Nanobody variants against the UPF0235 protein Smar_0527

The target was the UPF0235 protein Smar_0527 from Thermoprotei: MSENNEVINKILKILQESKDGVIIPIYVKPNSDRDALVLEGDELVFYTTEIPEKGRANAALIRFLSKKVGLPHSKIDIIYGARTRSKKILVRDIDTEKLAEKLTEIISSQ

The starting nanobody, numbered sequentially like the target: QVQLVESGGGLVQAGGSLRLSCAASGSRFRYWEVGWYRQAPGKQRELVAAIDYEDNTEYADSVKGRFTLSRDNAKNTVYLQMNSLKPEDTAVYYCNVETVREYWGQGTQVTVSS

Predicted structure:
């Protein structure tokens, strides 16, 4: 019951509002045994089986978010850290509370 | 499907200035980090300057204080203003974006004579 409330509250503290949408600070761990979004402490971590080369991990992240949040790829952009593991993702056409609900559902269902 | 076109290179005397432009296709360019790289003959390609979505800039130590990177989203263009040019700045300058794919322009030659 309160576990999802604790998770959504942490996600709301992580998410950043911007003029064009909601920013997700996220850390990417490539070369993993699965694709998964996890809340580790106070950070969002995306695990992917993809390698960290030629934009493959980035593509996996965008595809994962698009599918799970229910938005087209064109509404999801890496705005910082494209070449590093620490990234910021801009998600458009969704408000902060709704995105936090979606992310909570993703994390809880894995 | 992003095309990057650099322009503004040329021959200039030491102490002079040049302004490089990187024009991009596509409506989402304004969201992406853009980097300027350069490669001198016999050297590895090196990052010169980068600008992100929030207009935060980074510069290589060798150009800090002399080069200024700016972004004009209405024109889908990033500018590298290069002042106080030195012969050591002679290189091919490349515009770069990495998203789910890596995009490079064709490069523009900058030659600084003494």
């Amino acid at each position: 019951m309160s576990e999802n409330n604790e998770v959504i509250n942490k996600i709301l503290k992580i998410l950043q509002e911007s003029k064009d949408g909601v920013i997700i600070p996220i850390y990417v761990k490539p070369n993993s045994d699965r694709d998964a979004l996890v809340l580790e402490g106070d950070e969002l971590v995306f695990y992917t089986t993809e390698i960290p080369e030629k934009g493959r991990a980035n593509a996996a992240l965008i595809r994962f978010l698009s599918k799970k949040v229910g938005l087209p790829h064109s509404k999801i952009d890496i705005i910082y850290g494209a070449r590093t593991r620490s990234k910021k993702i801009l998600v458009r056409d969704i408000d902060t509370e709704k995105l936090a609900e979606k992310l909570t559902e993703i994390i809880s269902s894995q | 499907q992003v095309q990057l076109v650099e322009s503004g290179g040329g021959l200039v005397q030491a102490g002079g200035s040049l302004r490089l432009s990187c024009a991009a296709s596509g409506s989402r360019f304004r969201y992406w980090e853009v980097g300027w790289y350069r490669q001198a003959p016999g050297k590895q390609r090196e990052l010169v300057a980068a600008i992100d979505y929030e207009d935060n800039t980074e510069y290589a130590d060798s150009v800090k204080g002399r080069f200024t990177l700016s972004r004009d989203n209405a024109k889908n263009t990033v500018y590298l203003q290069m002042n106080s040019l030195k012969p050591e700045d002679t290189a091919v300058y490349y515009c770069n974006v990495e998203t789910v794919r890596e995009y490079w322009g064709q490069g523009t030659q900058v030659t600084v004579s003494s």

All structures here were modeled, and every effect on binding is a prediction drawn from them rather than a measurement.

The first mutant was Y31F+E98Y. Binder Y31, in CDR1, lay against target D20, D77, L90 and R92, while E98, in CDR3, touched target A82 and formed a salt bridge with R83. The variant was predicted to engage the target more strongly than the starting design, and became the parent sequence. F31 kept the same neighbors. Y98 rested against target G55, A82 and R83 and hydrogen-bonded to the G55 backbone, while binder V100 gained contact with target N58. A ring may have suited this patch better than a charge, although the edits were not separated.

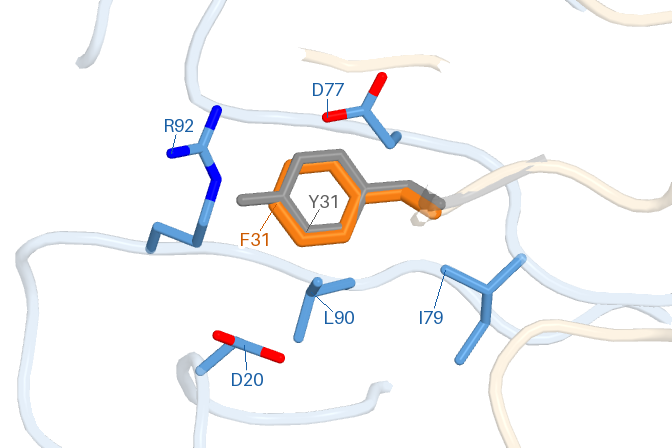
Y31F near target D20, D77, L90 and R92, with the old side chain gray, the new one orange and target residues blue. In every panel, a dashed line is a polar contact in that particular model; the discussion ignores those that don't recur across predictions.

In Y53K+N96D, the CDR2 residue Y53 had hydrogen-bonded to target D20 and leaned on I79 and L90, and N96, in CDR3, had hydrogen-bonded to target R83. This variant was a far weaker predicted binder than the parent sequence and was dropped. It could not be placed reliably on the target. Both new charges looked complementary to their neighbors, but that may not have compensated for losing the ring.

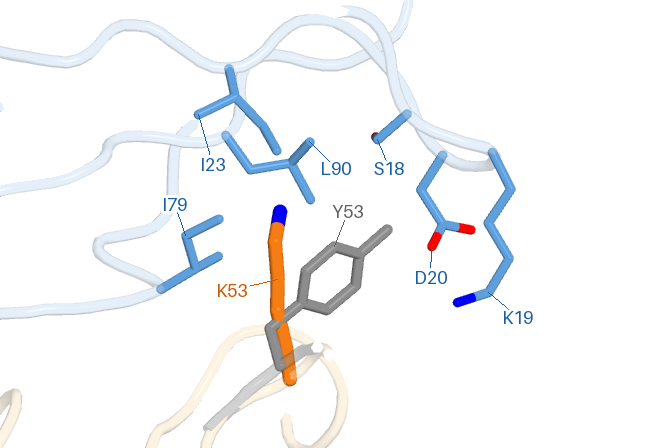
Y53K, laid onto the earlier design's pose, near target D20, I79 and L90.

F31V+Y53K changed two binder rings that both touched target D20 and L90. Against the target, this form was predicted to perform far worse than the parent sequence, which stayed in place. Again no reliable binding arrangement emerged. Valine and lysine probably could not replace the broad, flat surfaces of the rings.

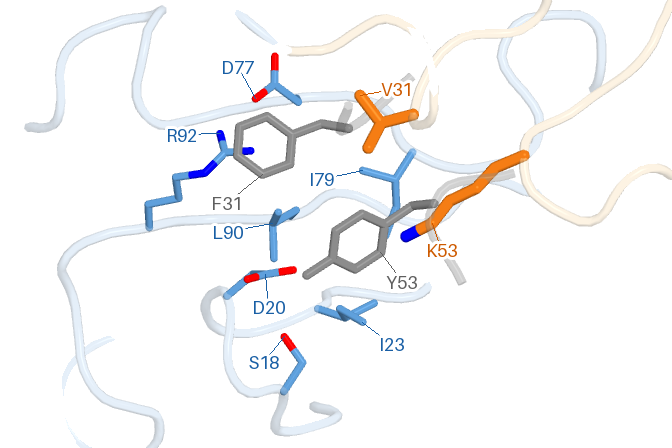
F31V+Y53K near target D20, D77, I79, L90 and R92.

F31Y+V100F restored the hydroxyl at the ring beside target D20, D77, L90 and R92, and enlarged a CDR3 valine that sat against target N58 and A59. The modeled variant engaged the target less strongly than the parent sequence and was set aside. Y31 retained the ring's contacts, but F100 only grazed target K54, G55 and A59. Phenylalanine may have been too bulky to settle against that helix.

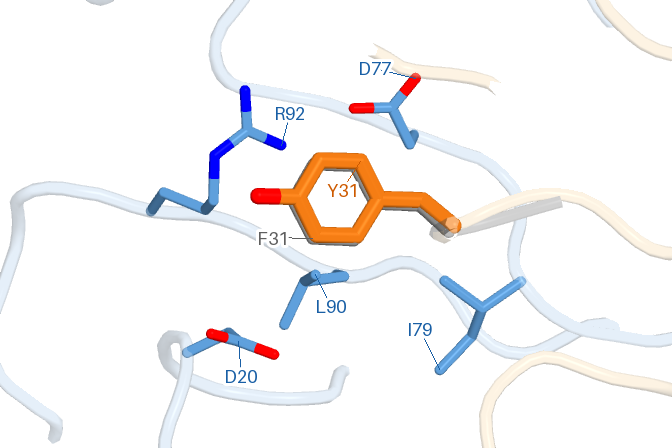
F31Y near target D20, D77, L90 and R92.

F31L+E33T replaced the same CDR1 ring along with E33, which lay against target Y80 and hydrogen-bonded to the backbone of G81 and A82. It was a weaker predicted binder than the parent sequence and was not kept. L31 reached only target D77 and L90, and T33 bonded to the I79 backbone instead. Binder D52 also lost target Y80, and binder R28 its bond to the H73 backbone. The smaller side chains seemed to cover less of the surface.

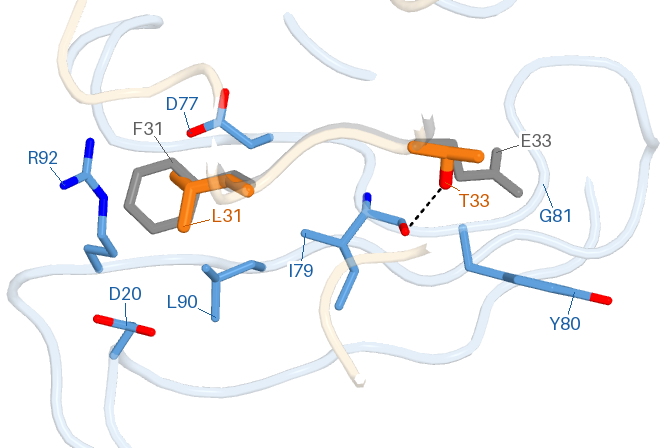
F31L+E33T near target D77, I79, Y80, G81 and L90.

Y53R+Y98W altered the binder tyrosine at target D20, I79 and L90 and the one at target G55, A82 and R83. This form was expected to perform far worse than the parent sequence and was discarded. Its position on the target was uncertain. Arginine may have shared lysine's apparent difficulty at 53, so little could be concluded about tryptophan at 98.

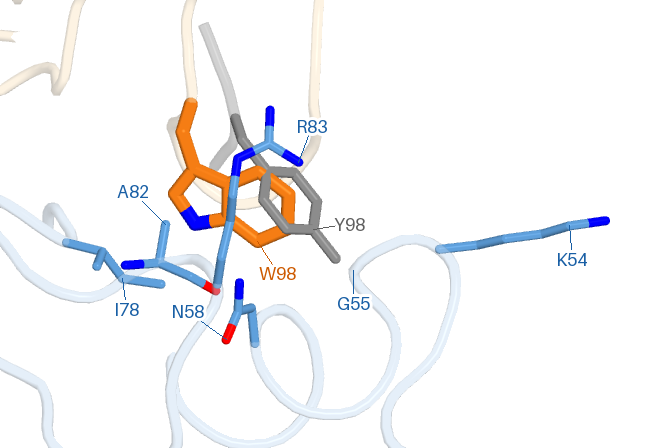
Y98W, laid onto the earlier design's pose, near target G55, A82 and R83.

T99Q changed a CDR3 threonine whose backbone hydrogen-bonded to target N58. The variant was predicted to engage the target more strongly than the parent sequence, and took over that role. Q99 preserved the N58 bond while also touching target I78 and hydrogen-bonding to its backbone. The longer side chain, with its amide tip, apparently reached a strand that threonine could not.

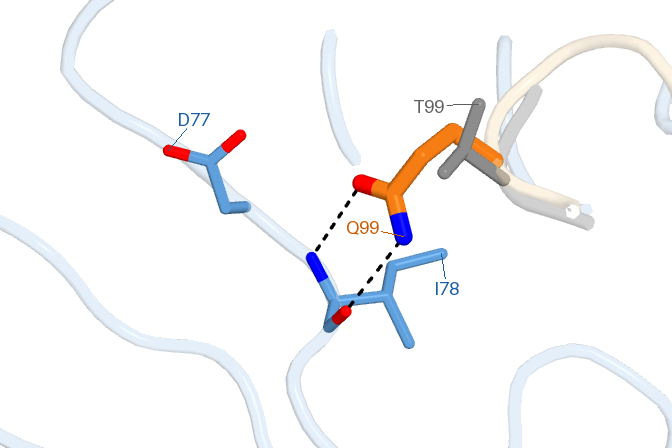
T99Q near target D77 and I78.

F31S+Y98N put small polar residues in place of the binder rings at target D20, D77, L90 and R92 and at G55, A82 and R83. The result was a far weaker predicted binder, and the parent sequence stood. S31 hydrogen-bonded to target R92 and N98 to N58, but the rings' packing disappeared, as did binder Q99's bond to N58. Other contacts shifted too, and the new bonds probably could not repay the lost surface.

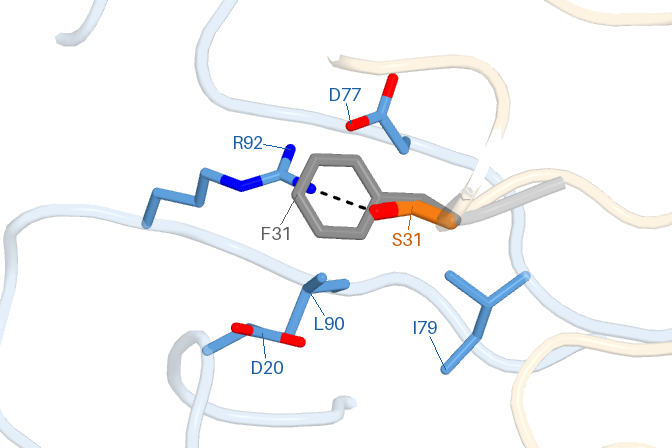
F31S near target D20, D77, L90 and R92.

N96I+Q99R replaced two CDR3 amides, N96 bonded to target R83 and Q99 to the target I78 backbone. In the model, this form performed far worse than the parent sequence and was dropped. I96 made no lasting contact, and R99 merely brushed target I78 and A82. Binder R28 also lost its bonds to the target H73 and I76 backbones. Isoleucine's side chain cannot hydrogen-bond, and arginine may have fitted poorly in glutamine's place.

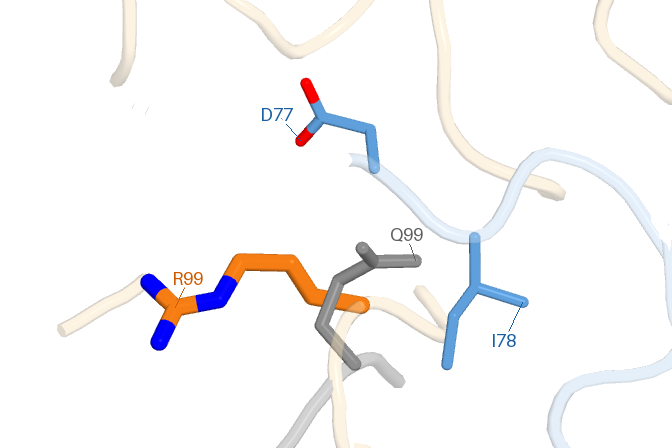
Q99R near target D77 and I78.

E54R+V100G reversed the charge of a CDR2 glutamate paired with target K88 and removed the valine side chain resting on target A59. The variant was predicted to engage the target far less strongly than the parent sequence and was not retained. No dependable complex was obtained. Repulsion from K88 and a more flexible CDR3 were both plausible causes.

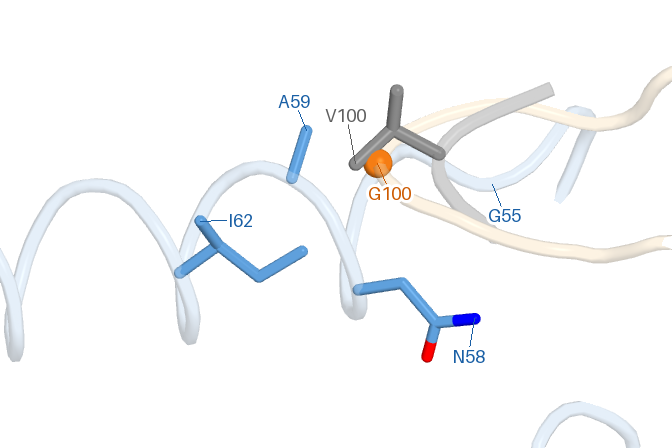
V100G near target G55, N58, A59 and I62.

F31W+Y53A enlarged the binder ring at target D20, D77, L90 and R92 and trimmed Y53, which now hydrogen-bonded to target S18 and D20 and touched I79. It was a far weaker predicted binder than the parent sequence, which was kept. W31 held its neighbors except D20, and A53 touched only I79. The larger ring apparently did not make up for the missing one.

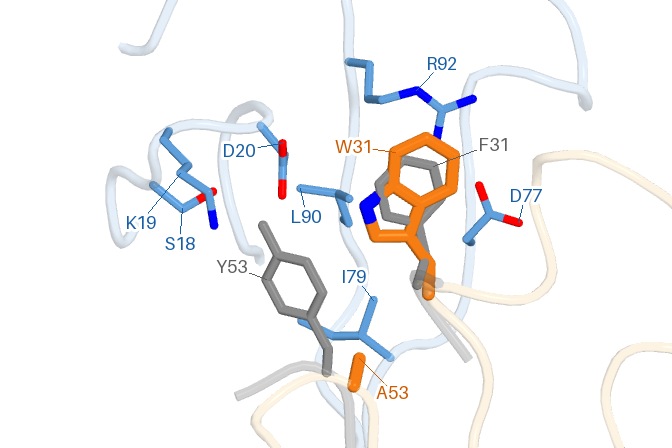
F31W+Y53A near target S18, D20, D77, I79, L90 and R92.

Y53S changed only that tyrosine, with its contacts to target S18, D20 and I79. This form was predicted to perform far worse than the parent sequence and was discarded. S53 bonded to the I79 backbone but reached neither S18 nor D20, and binder D52 and E54 lost target Y80 and K88, respectively. A hydroxyl alone was not enough; the ring probably supplied both reach and packing. Losing Y53 could thus have explained the earlier mutants that replaced it.

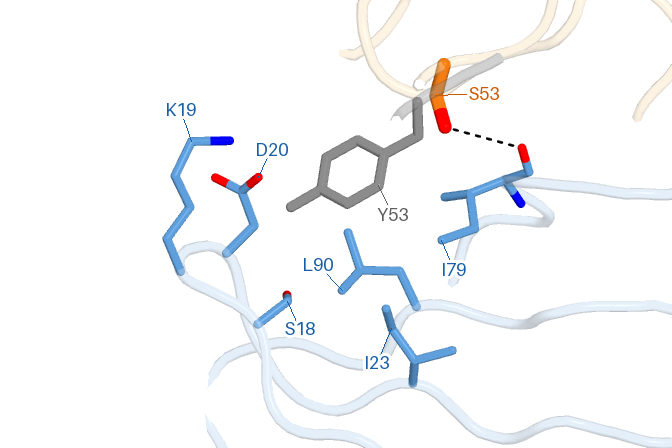
Y53S near target S18, D20, I79 and L90.

In R30Y+D52S, CDR1's R30 had formed a salt bridge with target D20, and CDR2's D52 had touched target Y80. The modeled variant engaged the target less strongly than the parent sequence and was set aside. Y30 hydrogen-bonded to target K19 and D20, while S52 only skimmed I79 and Y80. Binder R28 lost backbone bonds, and E54 its salt bridge. Neutral hydrogen bonds may have been a poor substitute for the charge pair, though D52S could also have contributed.

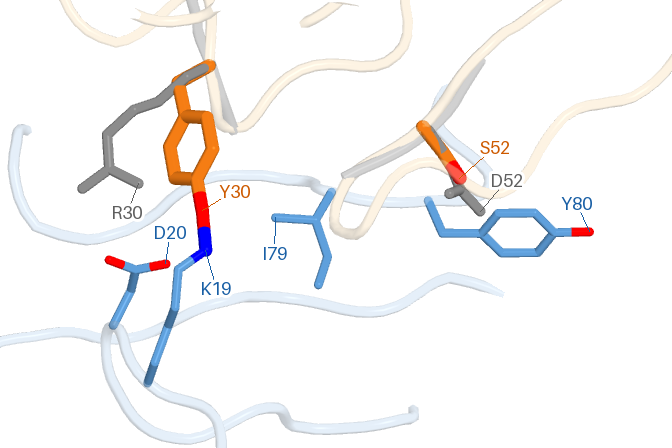
R30Y+D52S near target K19, D20, I79 and Y80.

F31Y+V100A added a hydroxyl to the ring beside target D20, D77, L90 and R92 and shortened the valine on target A59. It was predicted to be about as effective a binder as the parent sequence, which remained in use. Both residues kept their contacts, suggesting that a methyl group sufficed at 100. Binder E54's salt bridge with target K88 vanished without evident cost.

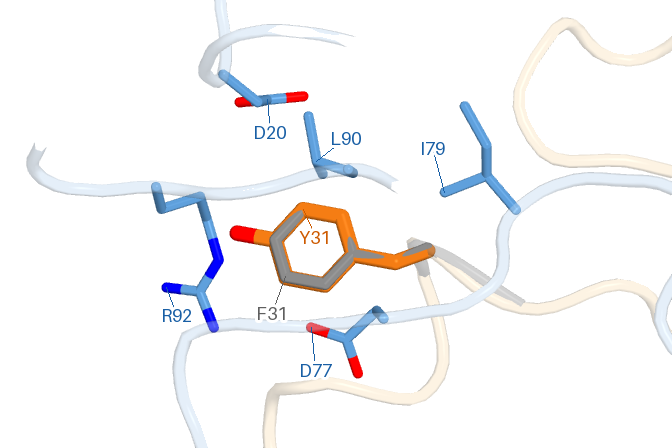
F31Y near target D20, D77, L90 and R92.

R30K+E54P changed the binder residues forming salt bridges with target D20 and K88, respectively. This form was expected to perform far worse than the parent sequence and was dropped. K30 hardly reached D20, P54 had no persistent contact, and binder R28 again lost backbone bonds. Since the K88 bridge had seemed dispensable, the likelier causes were the loss of arginine or proline's constraint on CDR2.

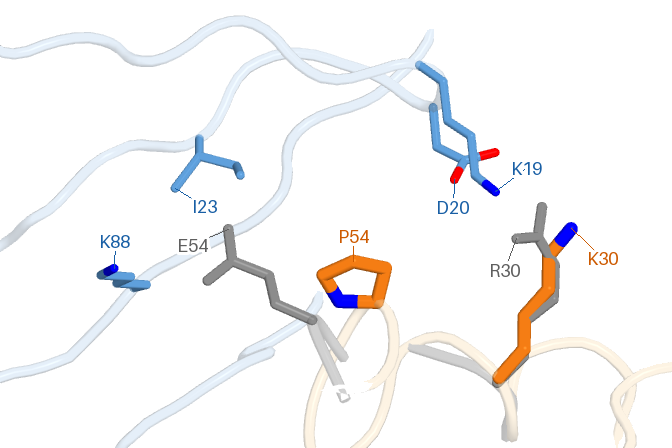
R30K+E54P near target K19, D20 and K88.

F31Y alone changed the ring lying against target D20, D77, L90 and R92. The variant was predicted to engage the target about as strongly as the parent sequence, and did not replace it. The contacts were unchanged, so the hydroxyl appeared unimportant. By inference, E98Y had driven the first mutant's gain and V100F the decline of F31Y+V100F.

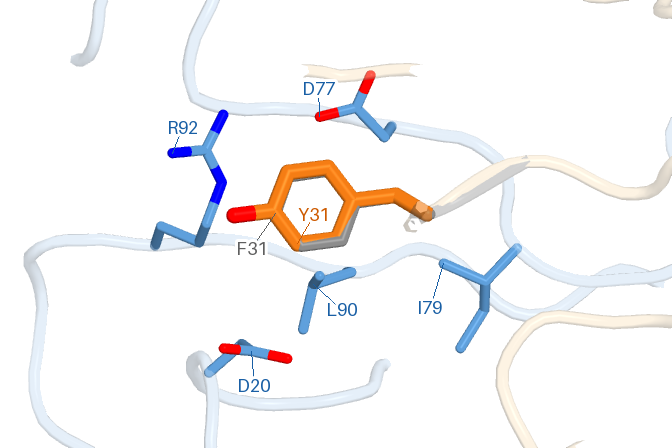
F31Y near target D20, D77, L90 and R92.

R30K+Q99M replaced the arginine paired with target D20 and the glutamine bonded to the target I78 backbone. It was a far weaker predicted binder than the parent sequence and was not kept. K30 maintained the salt bridge, and M99 the backbone bond to target N58, but contact with I78 was gone. Methionine lacks glutamine's amide, which may explain part of the drop, yet lysine at 30 had now featured in another large decline.

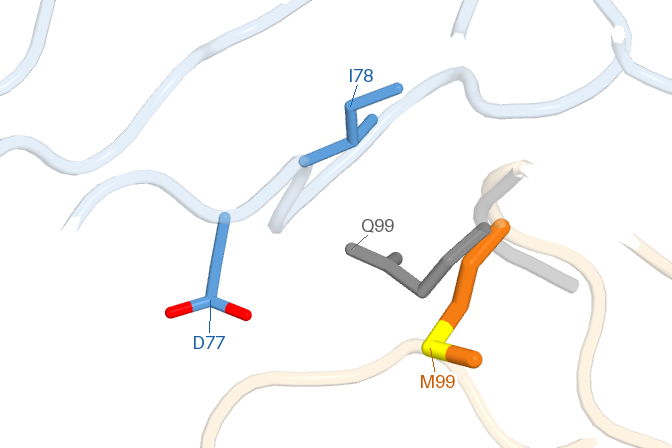
Q99M near target D77 and I78.

Y98F+E102D removed the hydroxyl from a ring that touched target G55, A82 and R83 and bonded to the G55 backbone, and shortened a CDR3 glutamate paired with R83. This form was predicted to perform better than the parent sequence and replaced it. F98 kept the packing without the hydrogen bond, D102 kept the salt bridge, and binder R30 came near the similarly charged target K19. These contacts did not explain the gain, and neither edit was tested alone.

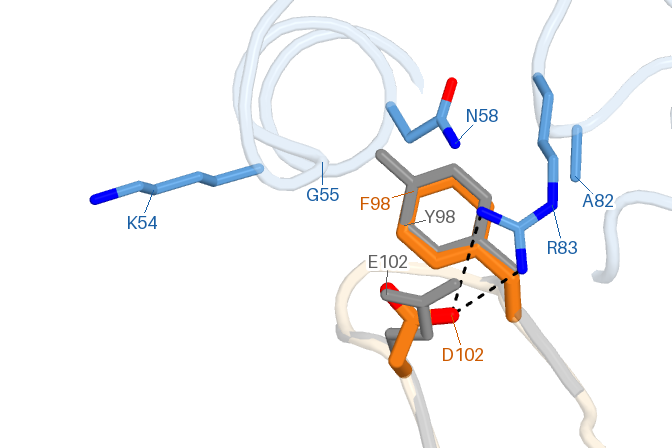
Y98F+E102D near target G55, A82 and R83.

That mutant was the best design overall. It carried Y31F+E98F+T99Q+E102D relative to the start and had a confidently modeled interface, with far better predicted binding.

Final sequence: QVQLVESGGGLVQAGGSLRLSCAASGSRFRFWEVGWYRQAPGKQRELVAAIDYEDNTEYADSVKGRFTLSRDNAKNTVYLQMNSLKPEDTAVYYCNVFQVRDYWGQGTQVTVSS

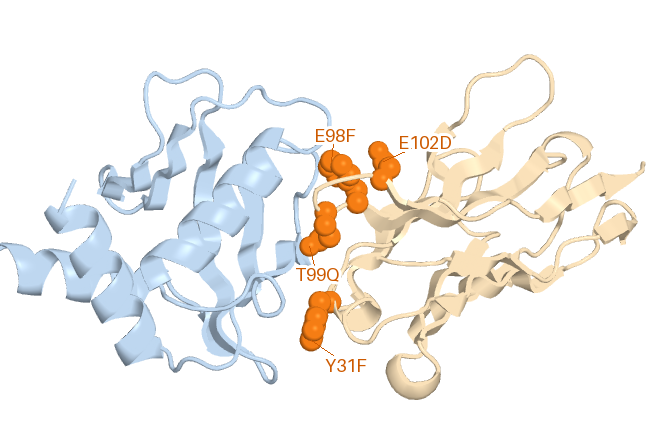
The whole final complex, with the target pale blue, the binder pale orange and side chains differing from the start as orange spheres.

The predictions favored aromatic rings at three binder positions: phenylalanine or tyrosine at 31 against target D20, D77, L90 and R92, tyrosine at 53 against target S18, D20 and I79, and phenylalanine or tyrosine at 98 against target G55, A82 and R83. They also favored glutamine at 99 to reach the target I78 backbone, and a small nonpolar residue, valine or alanine, at 100 beside target A59.

Around these, the best models kept binder R30 paired with target D20, E33 at target Y80 and G81, and N96 and an acidic residue at 102 facing target R83, although these positions changed only alongside other edits. Binder R28 and W32 both engaged target D77 and were never varied. The clearest thing to avoid was replacing Y53. With less certainty, the predictions also disfavored nonaromatic residues at 31, lysine at 30, arginine or proline at 54, arginine or methionine at 99, and glycine or a bulky ring at 100.